# Side-chain preferences of a nanobody against a plant receptor-like kinase

The target, a leucine-rich repeat receptor-like serine/threonine-protein kinase from Pentapetalae, was represented by: MAEYGMGKHASPQGDVYSFGVLLLEMVTGKRPTDVLFREGSSLHEWVKSRYPKKLGPIVEEAMVRYAPRDLVPYDRKIWTDVIIELIELGLICTQHNPSTRPTMLDVAHEISLLKQYLCTPSTLLIEQSSTN

The starting nanobody was: EVQLVESGGGLVQPGGSLRLSCAASGRRFWRMDIGWFRQAPGKGRELVASIDSIGFEMYYPDSVEGRFTISRDNAKRMVYLQMNSLRAEDTAVYYCAALNVLLRLRPEVYWGQGTQVTVSS

This is the structural model for those sequences.
């Protein structure tokens, strides 16, 4: 019997969910047990209710906590893009139906892409936003 | 980078049911919005179902509302279209499509090769 998969370690779906909660905590600065959520709402639902059009305050607070100061507009956009991608990843990882969640391997690859994006922001794709 | 292969098409009588499958390859399938399109001879491609990558919203045009159901299984990299109460006007080639929409990337649409659905006596 493969004891690795029998619950001595968190299940792959449980690992993904827990990671998603951590992401949402980090980006929003709120804990799942925050008094705001005691009346039946959750951090997931609180973020989801603001997605995608009302993320501004969440993103700005995360920028204050994590981003370098005095970023030029190009670098500031890269940081806000990454924060938005982390919010989306957190929402996907905490979806109620486990079958809609990515695997932890998928999550690791996505984090690696976002890290690369943040560290080498001179990708050619940025030129495509010069005209809306 | 993403490859999509449809299956499950065939001949079915009016009022019948058919389930289409779309097998996907590629690391970021789970992050893409997915749609089913159809194209009857001499017509353009028409969206018949879509499902968001976050799994929150599904869309159906009036022509298929209540008869078609899209679903996805990201772990298996599969998308399904359940088609019930089929009509002659549903006859078309059906395509699975994936839309890659990253905030920093330009939109890219990946298409499968299509599967034929024929509704006739």
């Amino acid at each position: 019997m493969a004891e690795y998969g029998m619950g001595k370690h968190a299940s792959p779906q449980g690992d993904v969910y827990s990671f998603g909660v951590l992401l949402l905590e980090m980006v929003t600065g709120k804990r799942p047990t925050d008094v705001l959520f005691r009346e039946g709402s959750s951090l997931h639902e609180w973020v989801k209710s603001r997605y995608p059009k009302k993320l501004g305050p969440i993103v700005e607070e995360a920028m204050v906590r994590y981003a370098p100061r005095d970023l030029v507009p190009y670098d500031r956009k890269i940081w806000t893009d990454v924060i938005i991608e982390l919010i989306e990843l957190g929402l996907i990882c905490t979806q109620h139906n486990p079958s809609t969640r990515p695997t932890m391997l998928d999550v690791a690859h996505e984090i690696s892409l976002l890290k690369q994006y943040l560290c080498t922001p001179s990708t050619l794709l940025i030129e495509q936003s010069s005209t809306n | 980078e993403v490859q999509l292969v449809e299956s499950g098409g065939g001949l079915v009588q009016p009022g019948g049911s058919l389930r289409l499958s779309c097998a996907a390859s590629g690391r970021r399938f789970w992050r893409m919005d997915i749609g089913w399109f159809r194209q009857a001879p001499g017509k353009g491609r028409e969206l018949v179902a879509s499902i968001d990558s976050i799994g929150f919203e599904m869309y159906y045009p009036d022509s298929v509302e209540g008869r078609f159901t899209i679903s996805r299984d990201n772990a298996k990299r599969m998308v399904y279209l359940q088609m019930n109460s089929l009509r002659a006007e549903d006859t078309a080639v059906y395509y699975c499509a994936a839309l890659n929409v990253l905030l920093r990337l330009r939109p890219e649409v990946y298409w499968g090769q299509g599967t034929q659905v024929t509704v006739s006596s």

The site was largely helical, with acidic target residues (E85, E88, D106, E110) surrounding hydrophobic ones (L89, L91, I92). Binding was never measured; all structures and effects came from prediction. Numbering is sequential along each chain, without an antibody scheme. Below, mutated residues are the nanobody's and their contact partners the target's.

## 1. R31Y+I54K+G55P+L102I

R31 (CDR1) formed salt bridges with E85 and E88, I54 (CDR2) packed against Y51, E88 and I92, G55's backbone hydrogen-bonded to Q95, and L102 (CDR3) was peripheral. This candidate was predicted to underperform the starting design severely. No reliable complex emerged; lost charge pairing and a lysine facing hydrophobic surface were plausible causes.

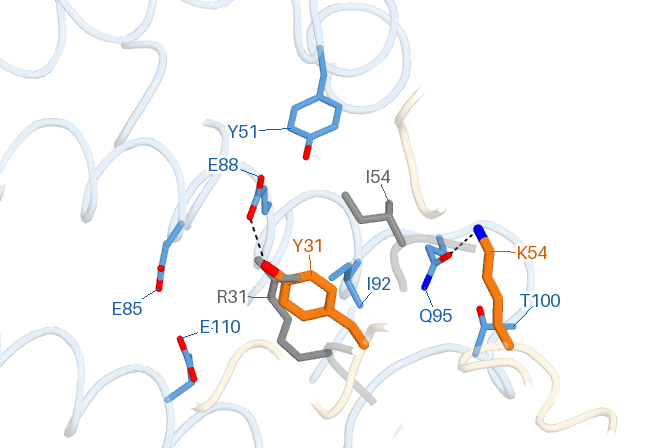
R31Y and I54K near E85, E88 and I92, with old side chains gray, new ones orange and target residues blue. Dashes in these pictures mark polar contacts in a single prediction; a bond that most other predictions lack is treated as absent in the text.

## 2. R28E+I54H+G55H+R104Q

Alongside positions 54 and 55, this candidate changed R28 (CDR1), which paired with E110, and R104 (CDR3), which lacked a steady partner. Predicted binding showed a large loss relative to the start. The nanobody's placement was uncertain, perhaps because E110 repelled the new glutamate.

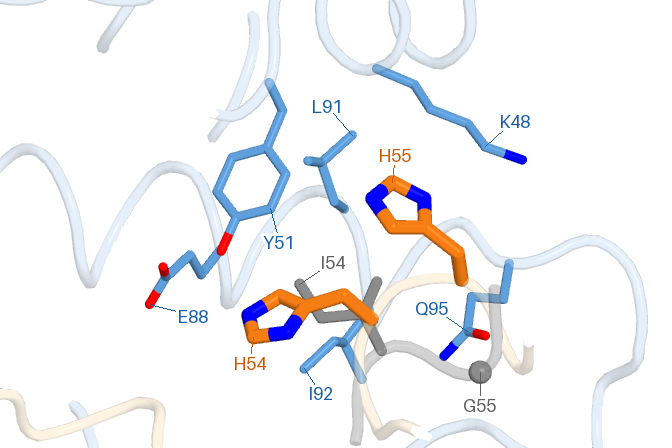
I54H and G55H near Y51, I92 and Q95.

## 3. S53A+F56L+L103F+L105F

In CDR2, S53 grazed I92 and F56 lay against K48, L91 and Q95; in CDR3, L103 contacted D81 and E85 while L105 was free. The variant was a weaker predicted binder than the start. Both new phenylalanines reached Y117, but L56 retained only K48. Hydrogen bonds from G55 to Q95 and from framework N74 to S99 and T100 disappeared, possibly outweighing the gains.

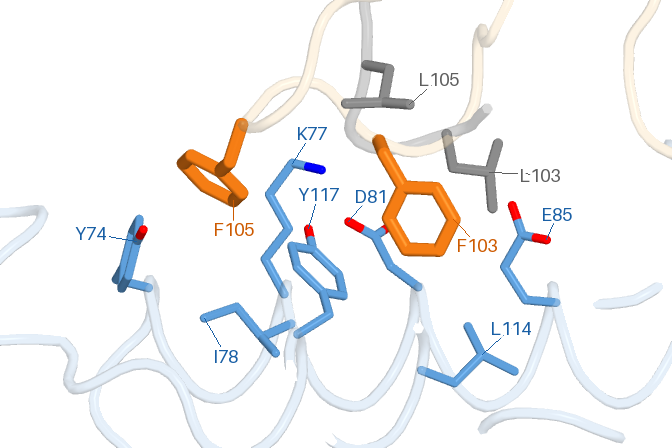
L103F and L105F near K77, D81 and Y117.

## 4. R31S+G55N+F56K+L102D

These mutations affected R31's salt bridges, the Q95 contacts of G55 and F56, and peripheral L102. In predicted binding, they made the nanobody far inferior to the start. No dependable arrangement was found; removing an arginine and adding an aspartate probably suited the acidic surface poorly.

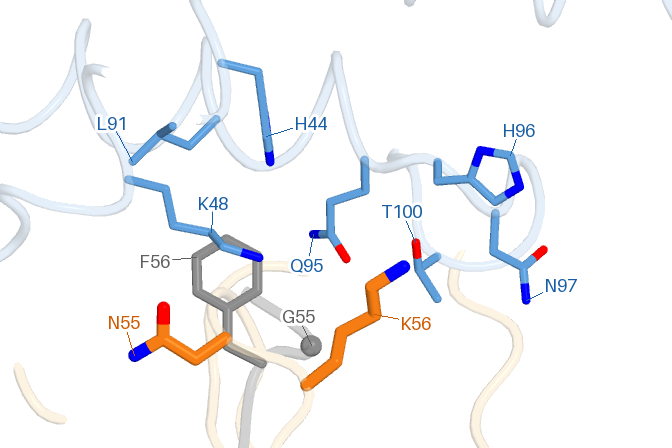
F56K and G55N near K48, L91 and Q95.

## 5. W30F+I54V+L103F+L105H

W30 (CDR1) rested on L89, I92, P102, D106 and E110; I54 lay against Y51, E88 and I92, L103 met D81 and E85, and L105 was unengaged. This candidate was predicted to outperform the start and became the best design so far. F30 kept the tryptophan's partners, V54 added L91, F103 added L114 and Y117, and H105 brushed K77. The nanobody's R31 also paired with E110. Broader hydrophobic packing probably helped, although no mutation was isolated.

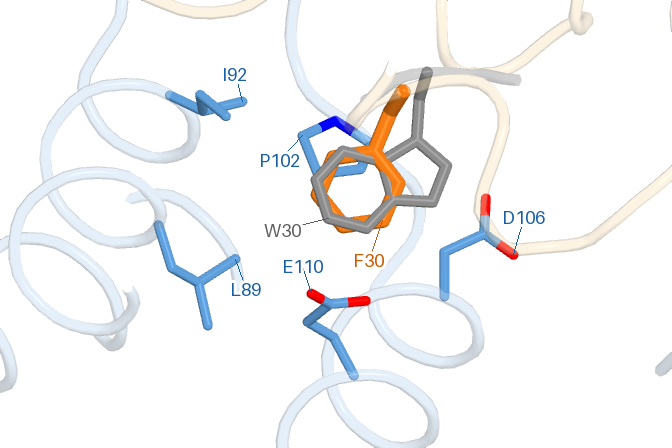
W30F against L89, I92 and P102.

## 6. R27K+R28M

In CDR1, R27 contacted D106 and H109, and R28 contacted E110 and L113. Computed binding fell far below the best design so far. K27 stayed on H109 and M28 packed against H109, E110 and L113, but both salt bridges vanished, suggesting that packing could not replace charge pairing here.

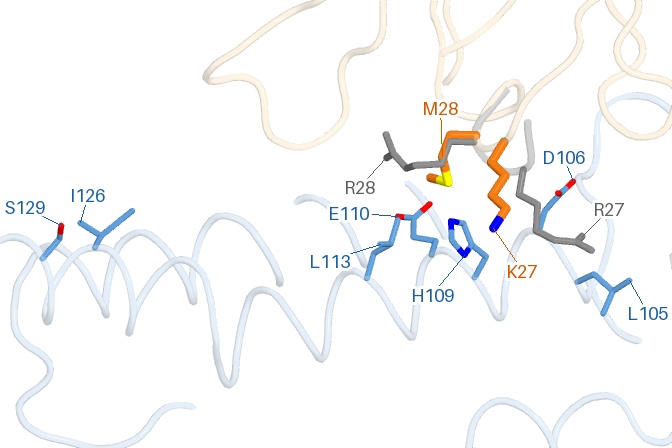
R27K and R28M near D106, H109 and E110.

## 7. R31G+G55I+F56W+F103Y

R31 now bridged E85, E88 and E110, G55 grazed K48, F56 met Q95 and T100, and F103 reached L114 and Y117. Set against candidate 5, the variant was a weaker predicted binder. The nanobody shifted, with I55 on K48 and Y51, W56 on T100 and Y103 on L113. Glycine's inability to form R31's salt bridges likely contributed.

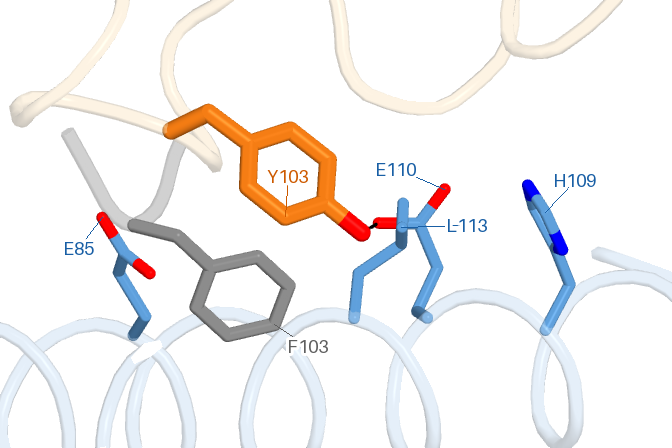
F103Y near E85, E110 and L113, with the old binder overlaid on the new pose.

## 8. G55T+F56L

G55 lay at the edge of K48, and F56 rested on Q95 and T100. These mutations made the nanobody superior to candidate 5 in predicted binding and were carried forward. T55 packed against Y51, L56 kept both partners, and the nanobody's R104 paired with E88. Threonine may have filled space that glycine left empty; F56L had also appeared in unsuccessful candidate 3, so its contribution remained unclear.

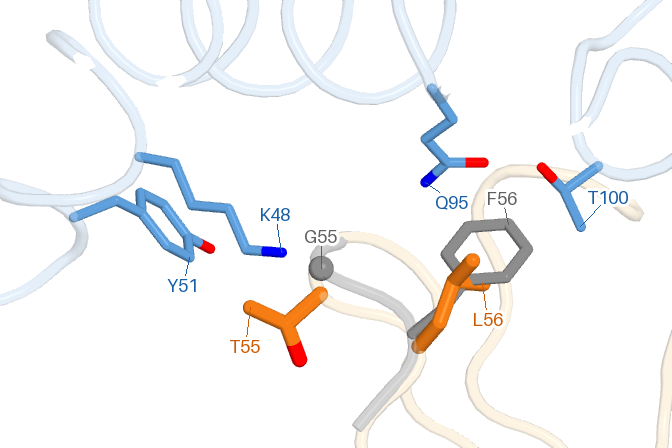
G55T and F56L near Y51, Q95 and T100.

## 9. R28N+F30Y+R31K+L56G

R28 and R31 held the glutamates, F30 covered the patch around L89, and L56 met Q95 and T100. The candidate was predicted to underperform the best design so far. In a shifted complex, N28 disengaged, K31 paired only with E110, Y30 left L89 and hydrogen-bonded to E110, and G56 merely brushed Q95. Weakened charge pairing was a likely factor.

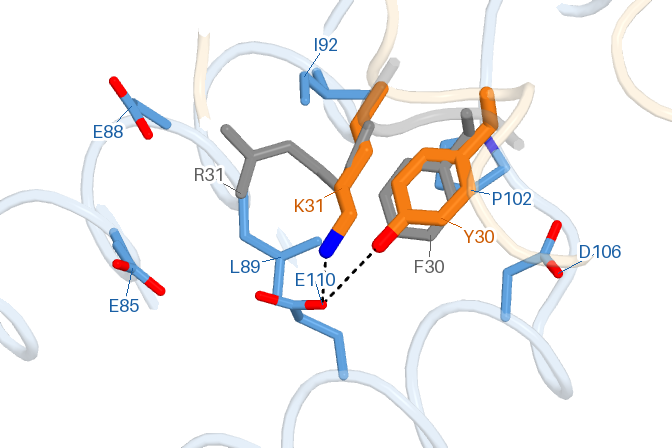
F30Y and R31K near L89, I92 and E110.

## 10. R31Y+R104K

R31 bridged E85, E88 and E110, and R104 bridged E88. The result was a large predicted loss relative to candidate 8. Y31 packed against E85, I92 and E110, while K104 found no stable partner. Neither paired with E88, suggesting that arginine's charge and reach both mattered.

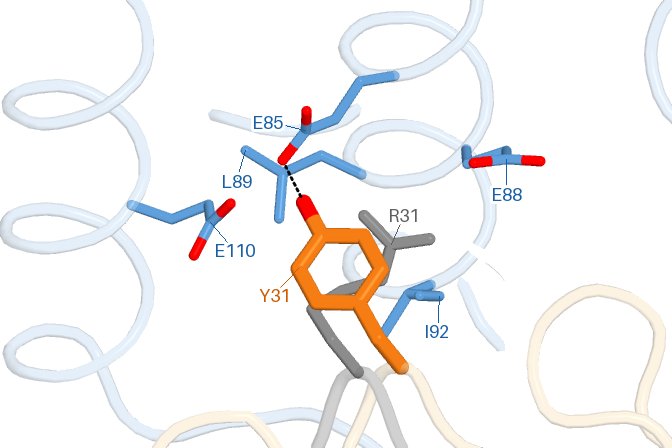
R31Y near E85, E88 and E110.

## 11. F30Y+R31K+S53A+L56G

F30 and R31 both covered I92, R31 also held the glutamates, S53 grazed I92 and Q95, and L56 met Q95 and T100. This variant was a weaker predicted binder than candidate 8. Y30 hydrogen-bonded to E110 and A53's backbone to Q95, but K31 missed E88, G56 lost its packing, and the nanobody's R27 released D106. The new hydrogen bonds apparently could not compensate.

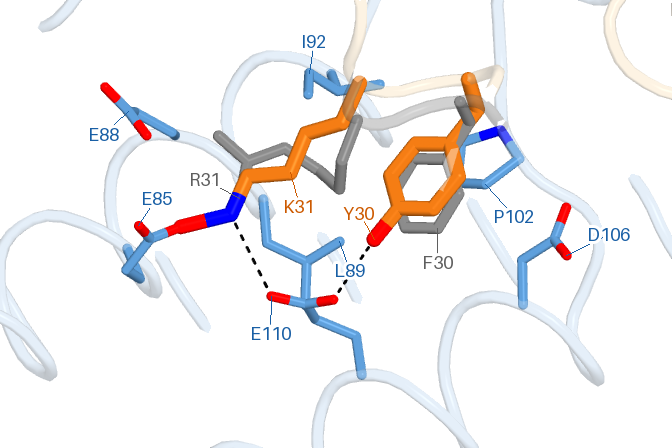
F30Y and R31K near E85, E88 and E110.

## 12. R28K+R31T+F103N+R104H

The three arginines paired with the target's glutamates, and F103 lay against E85, L114 and Y117. The mutations left predicted binding far inferior to candidate 8. The nanobody moved: T31 touched I92 and E110, H104 hydrogen-bonded to E88, and K28 and N103 made only glancing contact. Losing salt bridges and aromatic packing together probably explained the drop.

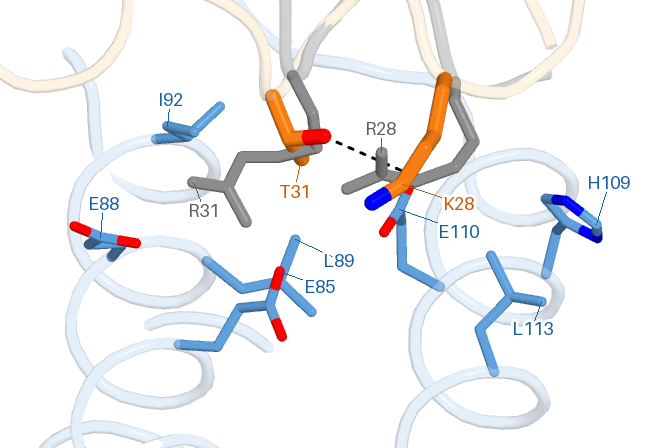
R28K and R31T near E85, E88 and E110.

## 13. V54L+L56T

V54 sat against Y51, E88, L91 and I92, and L56 against Q95 and T100. The candidate was predicted to underperform the best design so far. Both replacements kept their partners, although neighbouring T55 left Y51. The contacts offered little explanation beyond a possible poorer fit of CDR2.

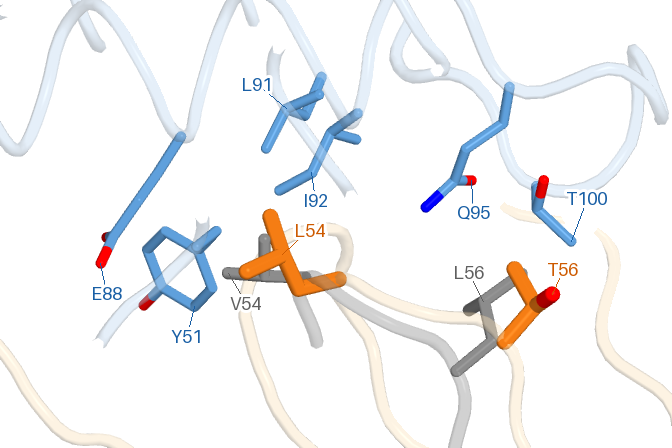
V54L and L56T near Y51, L91 and Q95.

## 14. V54A+F103Y+R104H+H105I

V54 reached L91 and I92, F103 met L114 and Y117, R104 paired with E88, and H105 now touched Y117. Computed binding showed a large loss relative to candidate 8. A54 lost L91 and I92, Y103 made only a backbone hydrogen bond to E85, and H104 and I105 disengaged. Both loops presumably gave up too much contact.

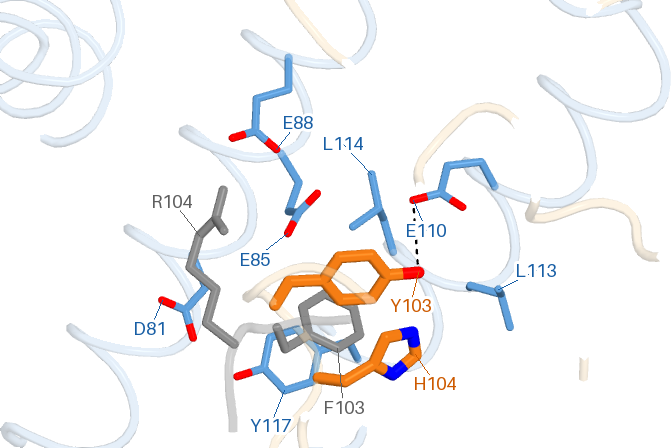
F103Y and R104H near E85, E88 and Y117.

## 15. R31K+T55S+L56S+F103Y

R31 bridged the glutamates, T55 touched Y51, L56 met Q95 and T100, and F103 contacted E85, L114 and Y117. The variant was a weaker predicted binder than candidate 8. K31 lost the E110 salt bridge, S55 disengaged, S56 hydrogen-bonded to Q95, and Y103 retained only Y117. These conservative substitutions probably eroded the interface collectively.

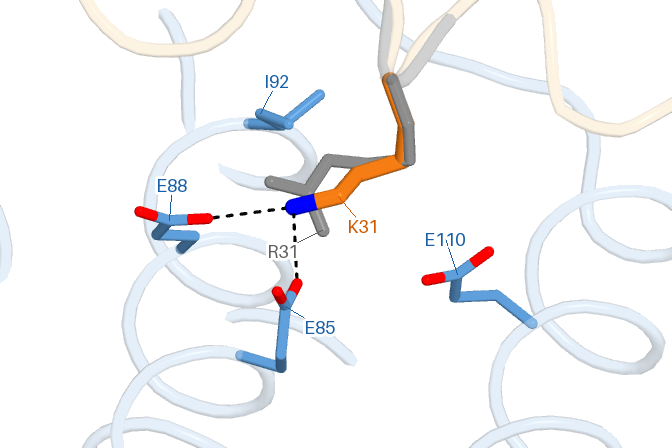
R31K near E85, E88 and E110.

## The final design and the target's preferences

Candidate 8, carrying W30F+I54V+G55T+F56L+L103F+L105H, was best overall, with a confidently modelled interface and far better predicted binding than the start: EVQLVESGGGLVQPGGSLRLSCAASGRRFFRMDIGWFRQAPGKGRELVASIDSVTLEMYYPDSVEGRFTISRDNAKRMVYLQMNSLRAEDTAVYYCAALNVLFRHRPEVYWGQGTQVTVSS

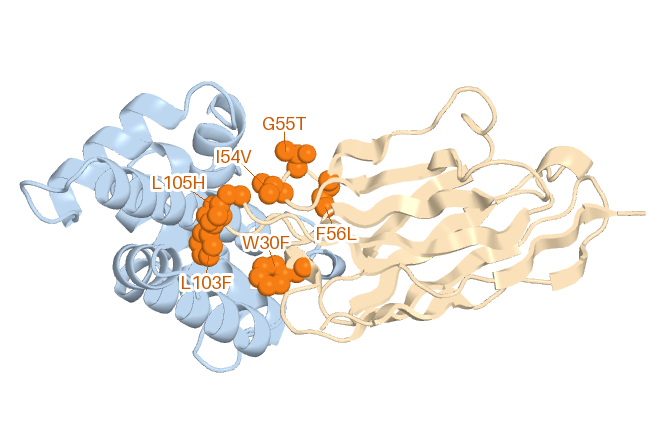
The final complex, with the target pale blue, the nanobody pale orange and side chains differing from the start as orange spheres.

The predictions favored arginines at nanobody positions 27, 28, 31 and 104, facing the target's D106, E110, E85 and E88. Framework R77 also paired with D106, and N74 bonded to S99 and T100; neither was varied. Packing favored F30 over the target's L89, I92 and P102, and F103 against L114 and Y117, with the nanobody's H105 alongside. In CDR2, compact V54, T55 and L56 suited the surface running from Y51 and L91 to Q95 and T100.

Because mutations were always combined, individual preferences remained inferences. The predictions nevertheless argued against replacing those arginines, even with lysine, against tyrosine at 30 or 103, and against polar or charged residues at 54 or the loss of hydrophobic bulk at 56.